User: The target is the ribonuclease P protein component from Hyphomicrobiales: MLRLKKRSEFLAAARGVRLSRRGFVLQAIRRTPEDKDPARVGFTVTKKVGNAVIRNRVKRRLREVARLLGPEHLQSGWDYVLIGKYGALHLPFDSLCADFKGCVRDLASGKTDAKRRASGRSGHRKTSAGGSHLSGKPAGRNSQSSS

My starting minibinder is: MSYREIIRRLENILEALYRMYRGEEVDEVEIIDAMIEILAEGPEDPDKEGMLRGLENILSRIRSLYRRAEPEYREIILEMILVVEKLIRIVRSQ

The two are predicted to dock like this:
């Protein structure tokens, strides 16, 4: 797992798929189909969240989530950006981790925030988002209920 | 981000692109960072129709600038076009 460095890469990811959670927004884009290099991840926190001390604290917590879970869950050939929200400051670390895993799982299955809300099963913040598959094998159909 | 705040920020970027088109020096890094921040916050406003009208107005003006711009400036103008098109898609999907 590598880090995003260039602003153009951040902008490209920002135009990709967007999934929102309580502590962060995940932006993601598939590079080219031929690109098999490791996943890259970037971190940013918008100015509305707080001063530099607050923003750095949120960013540090999100970097730790990605360090711990990224190698297993993020996919080669993809670029990801985690945008910190104020909630990342105070949410339990385990909740951030669960939300991260669920978010990456939903991305892999093609699920969007609108589809997730319509399904009505986004609310399991505890351990529930656990271990969902990034195998690229979404139950075999696009219309199948995932939960 | 509210309709008024998104439109205000996009107007500021468009003004910077007009200055660049007129031959003034602009901070392209600052322009790109502003685009990234707008997409990071995302549109959240109950006035969906007002938002779409404002975004479409800005898109029309950016496209007009793109057609007039010398090739050396087109890349950053195209980036703004792509950003506004993405914002429109986000708002329509809400």
């Amino acid at each position: 797992m590598l880090r995003l460095k260039k602003r153009s890469e951040f902008l490209a990811a920002a135009r990709g798929v967007r999934l929102s959670r309580r502590g962060f927004v995940l932006q993601a884009i598939r590079r080219t189909p031929e690109d098999k290099d490791p996943a890259r991840v970037g971190f940013t926190v918008t100015k509305k969240v707080g001063n530099a001390v607050i923003r750095n604290r949120v960013k540090r917590r999100l970097r730790e989530v990605a360090r711990l879970l990224g190698p297993e869950h993020l996919q080669s050939g993809w670029d990801y950006v985690l945008i910190g929200k104020y909630g990342a400051l105070h949410l339990p670390f385990d909740s951030l981790c669960a939300d991260f895993k669920g978010c990456v799982r939903d991305l892999a299955s093609g699920k969007t925030d609108a589809k997730r809300r319509a399904s009505g099963r986004s609310g399991h913040r505890k351990t529930s988002a656990g271990g969902s598959h990034l195998s690229g094998k979404p139950a075999g159909r696009n219309s199948q209920s995932s939960s | 981000m509210s309709y008024r705040e998104i439109i205000r920020r996009l107007e500021n970027i468009l003004e910077a692109l007009y200055r660049m088109y007129r031959g003034e020096e602009v901070d392209e890094v600052e322009i790109i960072d502003a685009m990234i921040e707008i997409l990071a916050e995302g549109p959240e406003d109950p006035d969906k129709e007002g938002m779409l009208r404002g975004l479409e107005n800005i898109l029309s003006r950016i496209r007009s600038l793109y057609r007039r711009a010398e090739p050396e400036y087109r890349e950053i103008i195209l980036e703004m076009i792509l950003v506004v098109e993405k914002l429109i898609r986000i708002v329509r999907s809400q």

Where do they meet?

Advisor: The binder's second and fourth helices cover a nonpolar patch formed by the target's F10, L11 and A14. Nearby lie the target's basic R7, R15, R18, K47 and K48, along with T46 and I83. All structures and binding effects here are computed, not measured. Mutated positions always belong to the binder, and the residues they touch to the target.

User: I'm considering ordering a variant with E to Q at position 37, L to W at 39, A to I at 40 and E to K at 79. Better or worse?

Advisor: E37 touches T46 and K47, L39 touches A14, A40 meets R18 and I83, and E79 touches L11 and pairs with R15. Predicted binding is far worse, with no reliable pose. Crowding and lost negative charge may both contribute.

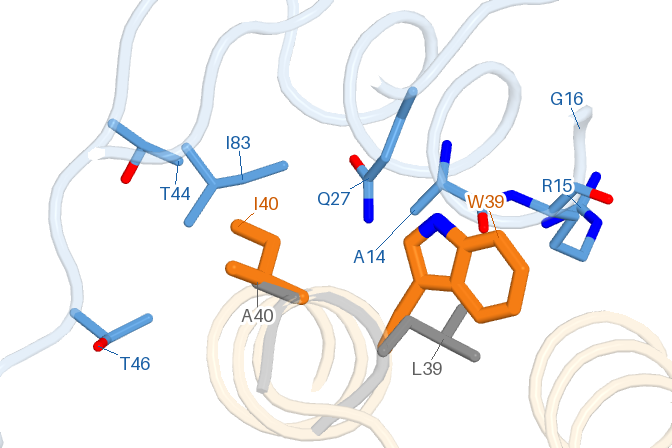
A to I at 40 and L to W at 39, overlaid on the baseline pose near target A14, R15 and I83, with old side chains gray, new ones orange and target residues blue. Only one of the repeated predictions is pictured each time, with dashes for its possible hydrogen bonds; the text follows the consensus of the predictions, so the two can differ.

User: Could I to H at position 32, E to K at 37, E to R at 41 and L to A at 82 cost some grip?

Advisor: I32 rests on R7 and L11, E37 on T46 and K47, and L82 on R15, while E41 meets R18 and T46 and salt-bridges K48. Yes, the predicted grip loosens sharply, and no convincing complex emerges. Two new positive charges probably repel the target's lysines.

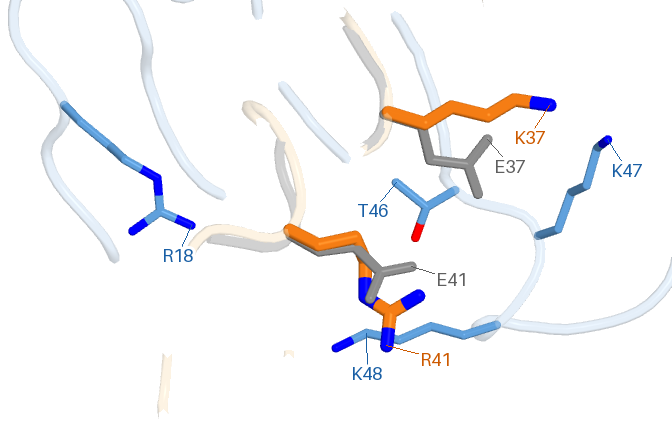
E to R at 41 and E to K at 37, overlaid on the baseline pose near target R18, K47 and K48.

User: Do I to Q at position 32, D to Y at 33 and A to V at 40 strengthen binding?

Advisor: I32 covers R7 and L11, D33 pairs with R7, and A40 sits against I83. No, computed binding gets much weaker and the placement is uncertain. Lost packing, lost charge or extra bulk could be responsible.

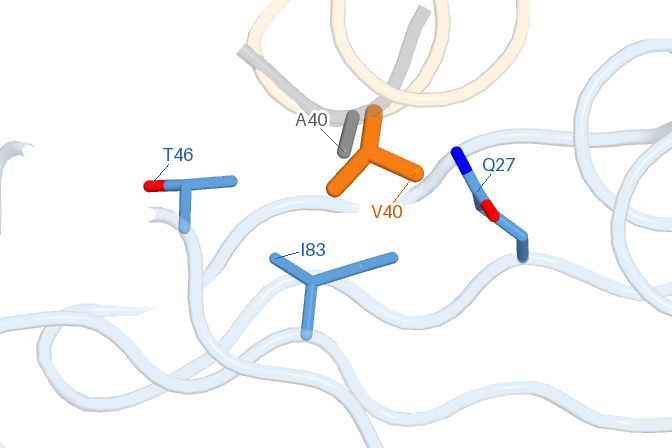
A to V at 40, overlaid on the baseline pose near target Q27, T46 and I83.

User: Would D to S at position 33, E to K at 37, E to S at 41 and L to F at 82 compromise the hold?

Advisor: The three acids face R7, K47 and K48 respectively, and L82 touches R15. Yes, the hold is predicted to suffer badly, leaving no dependable pose. Removing three acids beside a basic surface is a plausible cause.

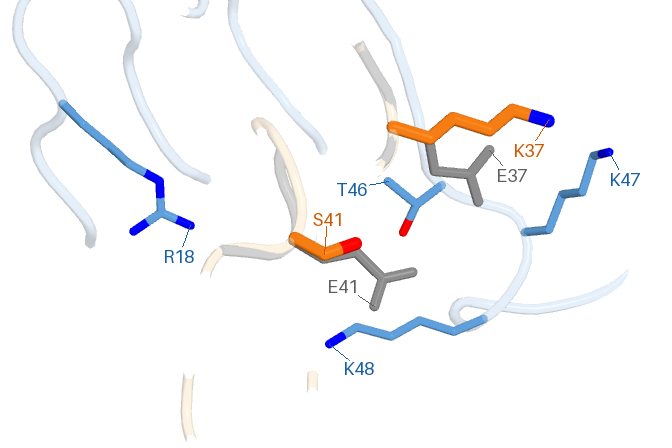
E to S at 41 and E to K at 37, overlaid on the baseline pose near target T46, K47 and K48.

User: How would E to W at position 79 alone change the interaction?

Advisor: E79 lies against L11 and salt-bridges R15. The mutation is predicted to weaken binding. Tryptophan touches L11 and A12, but that apparently cannot replace the charge pair.

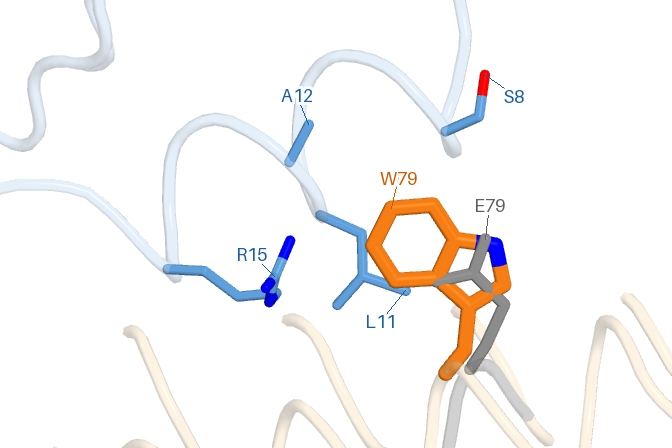
E to W at 79, with target L11, A12 and R15.

User: Is E to M at position 41 a stronger or weaker candidate?

Advisor: E41 touches T46, pairs with K48 and hydrogen-bonds to R18 through its own backbone. Weaker, the prediction suggests. Methionine merely leans on K48, and the binder's E37 loses its hydrogen bond to the target's K47 backbone. The acid probably helps organize this polar cluster.

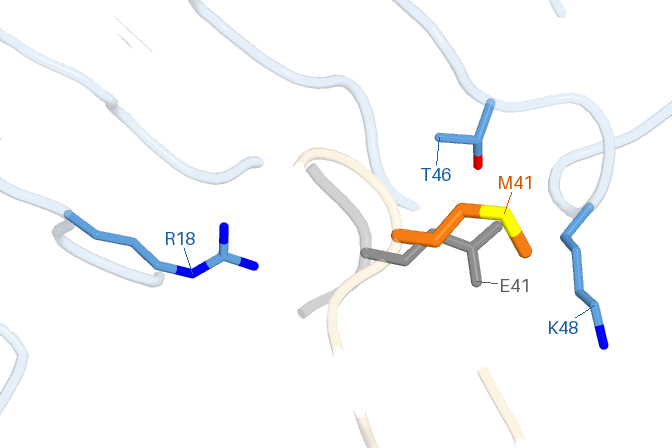
E to M at 41, with target R18, T46 and K48.

User: Should I order I to M at position 36?

Advisor: I36 nestles against R7, F10 and L11. Predicted binding drops. Methionine touches the same three, so contacts alone don't explain it. Perhaps the stiffer, branched isoleucine fits better.

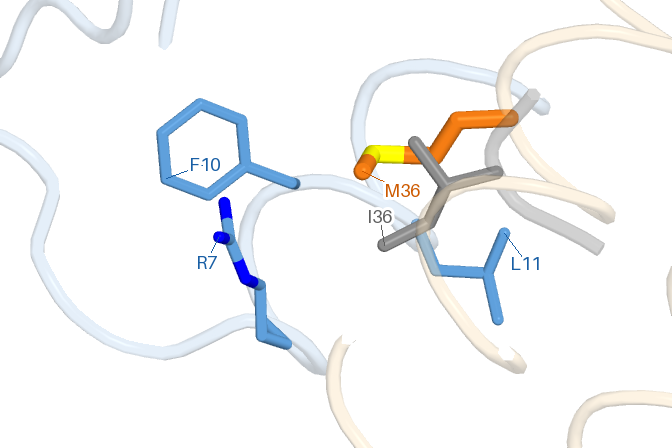
I to M at 36, with target R7, F10 and L11.

User: Could R to E at position 89 loosen the grip?

Advisor: R89 has no lasting target contact. No, the predicted grip tightens, and this becomes the baseline. Glutamate makes no steady contact either, but a more negative binder may suit this basic target at a distance.

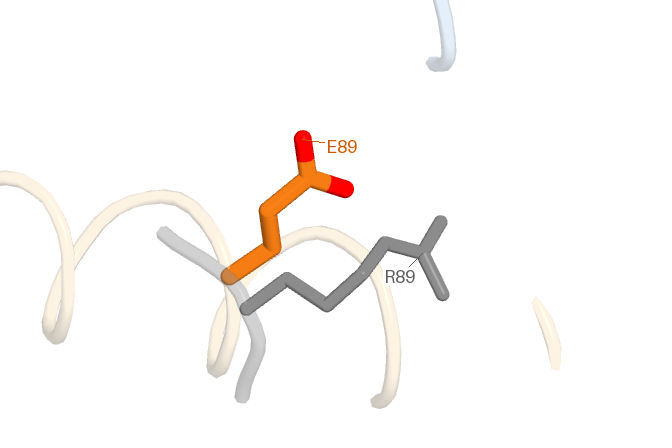
R to E at 89, with no target residue close enough to show.

User: Do E to S at position 15, V to E at 29 and K to E at 48 strengthen binding?

Advisor: Of these, only V29 touches the target, at R7. No, modelled binding stays about the same, so the baseline stands. E29 salt-bridges R7, and the binder's E44 pairs with the target's K48. Extra charge pairs evidently don't guarantee a gain.

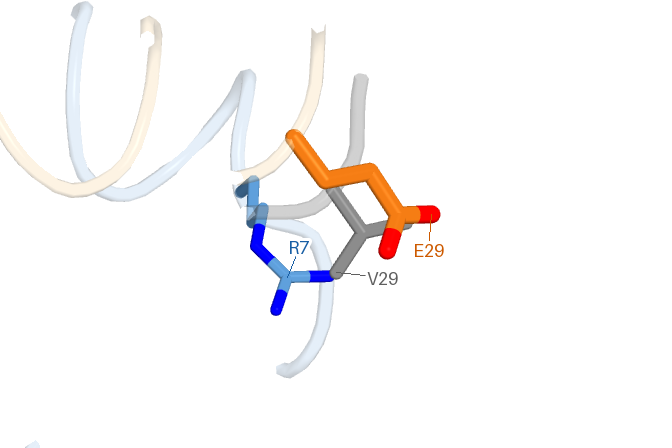
V to E at 29, with target R7.

User: Would I to Y at position 36, G to Q at 42 and E to Y at 79 compromise the hold?

Advisor: I36 sits on R7, F10 and L11, G42 grazes R18, and E79 meets L11 and R15. Yes, severely, according to the prediction, which settles on no clear pose. Tyrosine may crowd position 36, and position 79 again loses its acid.

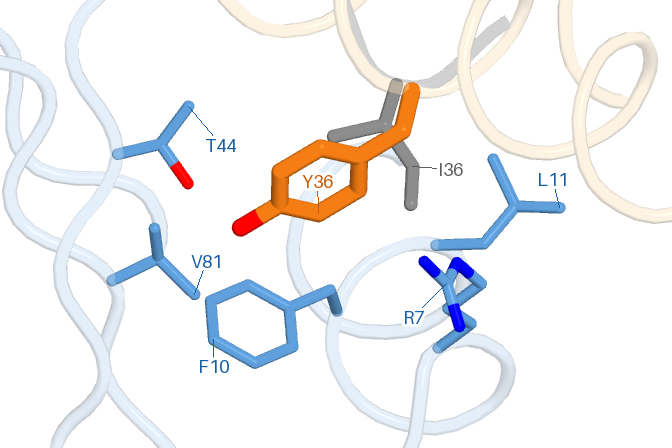
I to Y at 36, overlaid on the baseline pose near target R7, F10 and L11.

User: How would M to L at position 35, L to W at 82 and S to V at 93 change things?

Advisor: M35 rests on L11 and L82 on R15, while S93 brushes A114. They are expected to weaken binding greatly. V93 packs against A114 and R117, and W82 still meets R15, but L35 hardly reaches L11. Thinner coverage of L11 or tryptophan's bulk may be the cost.

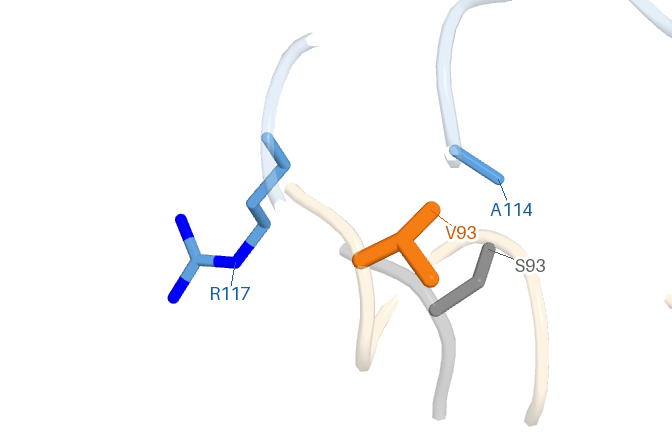
S to V at 93, with target A114 and R117.

User: Do D to R at position 33, E to F at 41 and S to N at 93 make a stronger or weaker candidate?

Advisor: D33 pairs with R7, E41 rests on T46 and K48 in this baseline, and S93 skims A114. Much weaker, as modelled. The binder shifts, R33 leaves R7, F41 keeps T46 but not K48, and N93 has no steady partner. The binder's I36 also loses the target's R7. Charge reversal beside R7 probably contributes.

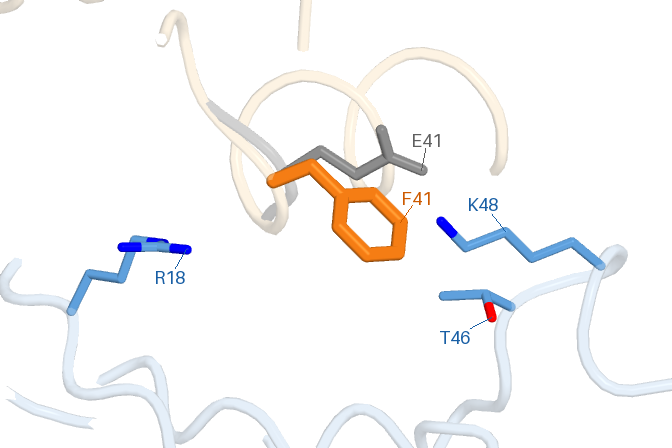
E to F at 41, with the old binder overlaid on the new pose near target R18, T46 and K48.

User: Is a variant with P to G at position 46, E to K at 72 and I to M at 88 worth ordering?

Advisor: None of these binder residues touches the target consistently. Predicted binding improves, and all three join the baseline. The replacements also stay off the target, so contacts offer no explanation. Since position 72 turns positive, overall charge cannot be the whole story.

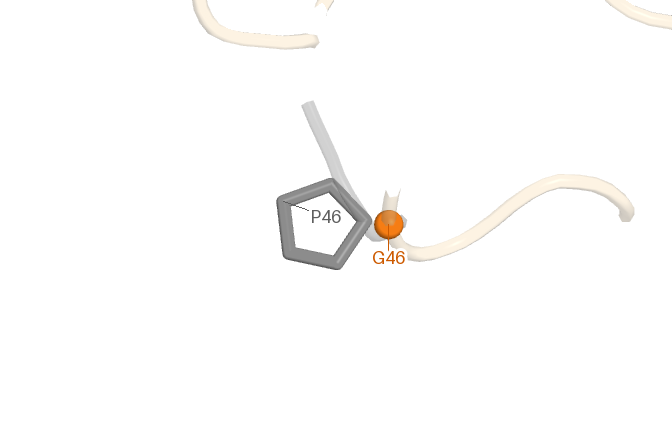
P to G at 46, with no target residue close enough to show.

User: Could R to E at position 9, V to E at 29, L to Y at 78 and I to L at 90 cost some grip?

Advisor: Only V29 has a steady partner, R7. No, the computed grip tightens, and all four enter the baseline. E29 salt-bridges R7, L90 packs against R18, and the binder's E41 regains its backbone hydrogen bond to the target's R18. These may all help, but none is tested alone, and E29 appeared earlier without a net gain.

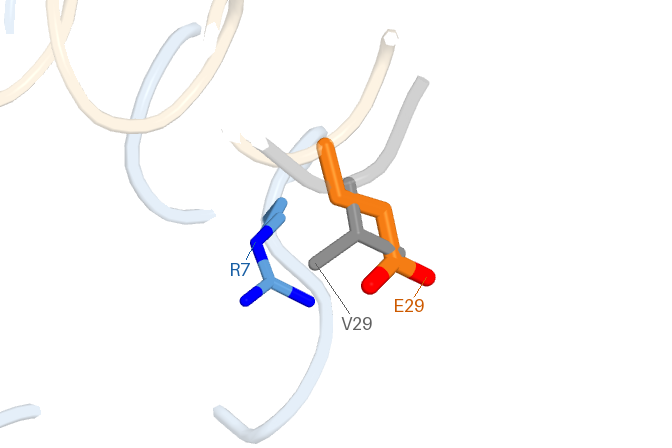
V to E at 29, with target R7.

User: Do D to A at position 33, E to I at 41 and E to D at 79 strengthen binding?

Advisor: D33 pairs with R7, E41 hydrogen-bonds to R18 and T46, and E79 pairs with R15. No, predicted binding gets far weaker. The pose moves and all those polar links disappear, though I41 still touches T46 and K48. D79 keeps L11 but may be too short to reach R15.

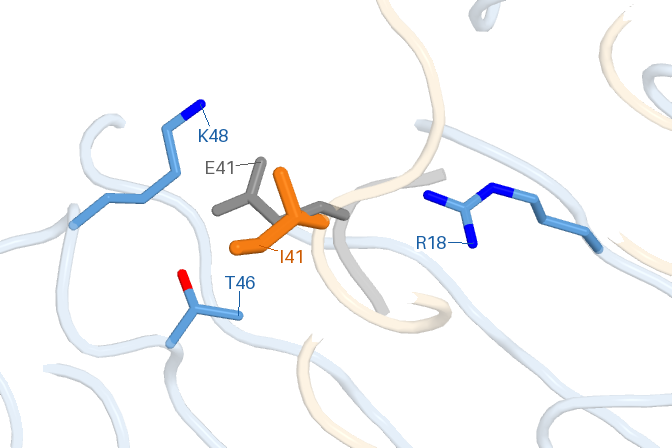
E to I at 41, with target R18, T46 and K48.

User: Would E to Q at position 37, R to E at 68 and L to R at 82 compromise the hold?

Advisor: E37 touches T46 and hydrogen-bonds to the K47 backbone, R68 has no steady partner, and L82 lies on R15. Yes, the predicted hold weakens. Q37 loses that hydrogen bond, and R82 puts a positive charge beside R15. Together these probably outweigh a salt bridge gained between the binder's E41 and the target's K48.

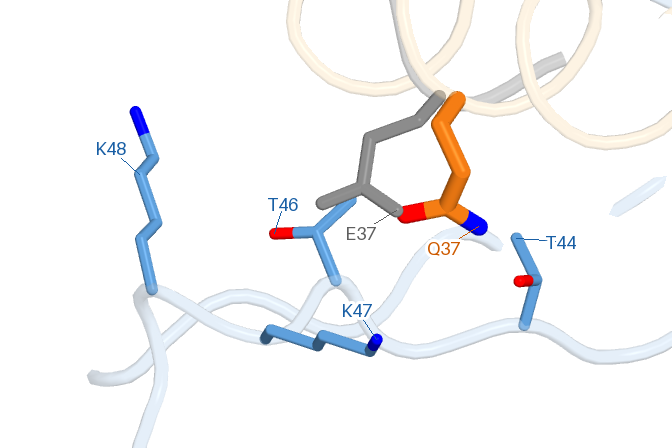
E to Q at 37, with target T46, K47 and K48.

User: Which design comes out best, and what does this target want?

Advisor: The best, predicted to bind far better than the start, carries E9, E29, G46, K72, Y78, M88, E89 and L90: MSYREIIRELENILEALYRMYRGEEVDEEEIIDAMIEILAEGPEDGDKEGMLRGLENILSRIRSLYRRAEPKYREIIYEMILVVEKLMELVRSQ

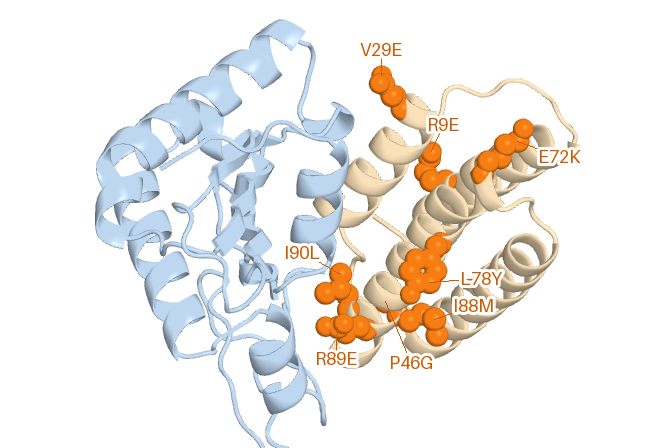
The final complex, with the target pale blue, the binder pale orange and side chains that differ from the start as orange spheres.

The predictions favor keeping the central contacts and varying their surroundings. The binder's I32, M35, I36 and L39 cover the target's nonpolar patch, with small A40 against the target's I83. Isoleucine is preferred to methionine at 36.

Around them, the predictions favor binder acids: D33 at the target's R7, E37 and E41 along its T46 to K48, and E79 at its R15. The best design also pairs binder E29 with target R7 and binder D45 with target R117. The binder's L82 and L90 lie against target arginines, and its K86 hydrogen-bonds to the target backbone at R15 and G16.

Avoid removing or reversing the acids at 33, 37, 41 and 79, enlarging 36, 39 or 40, or placing a positive charge at 82. The direct evidence is clearest for positions 36, 41 and 79, since the others change only in combination.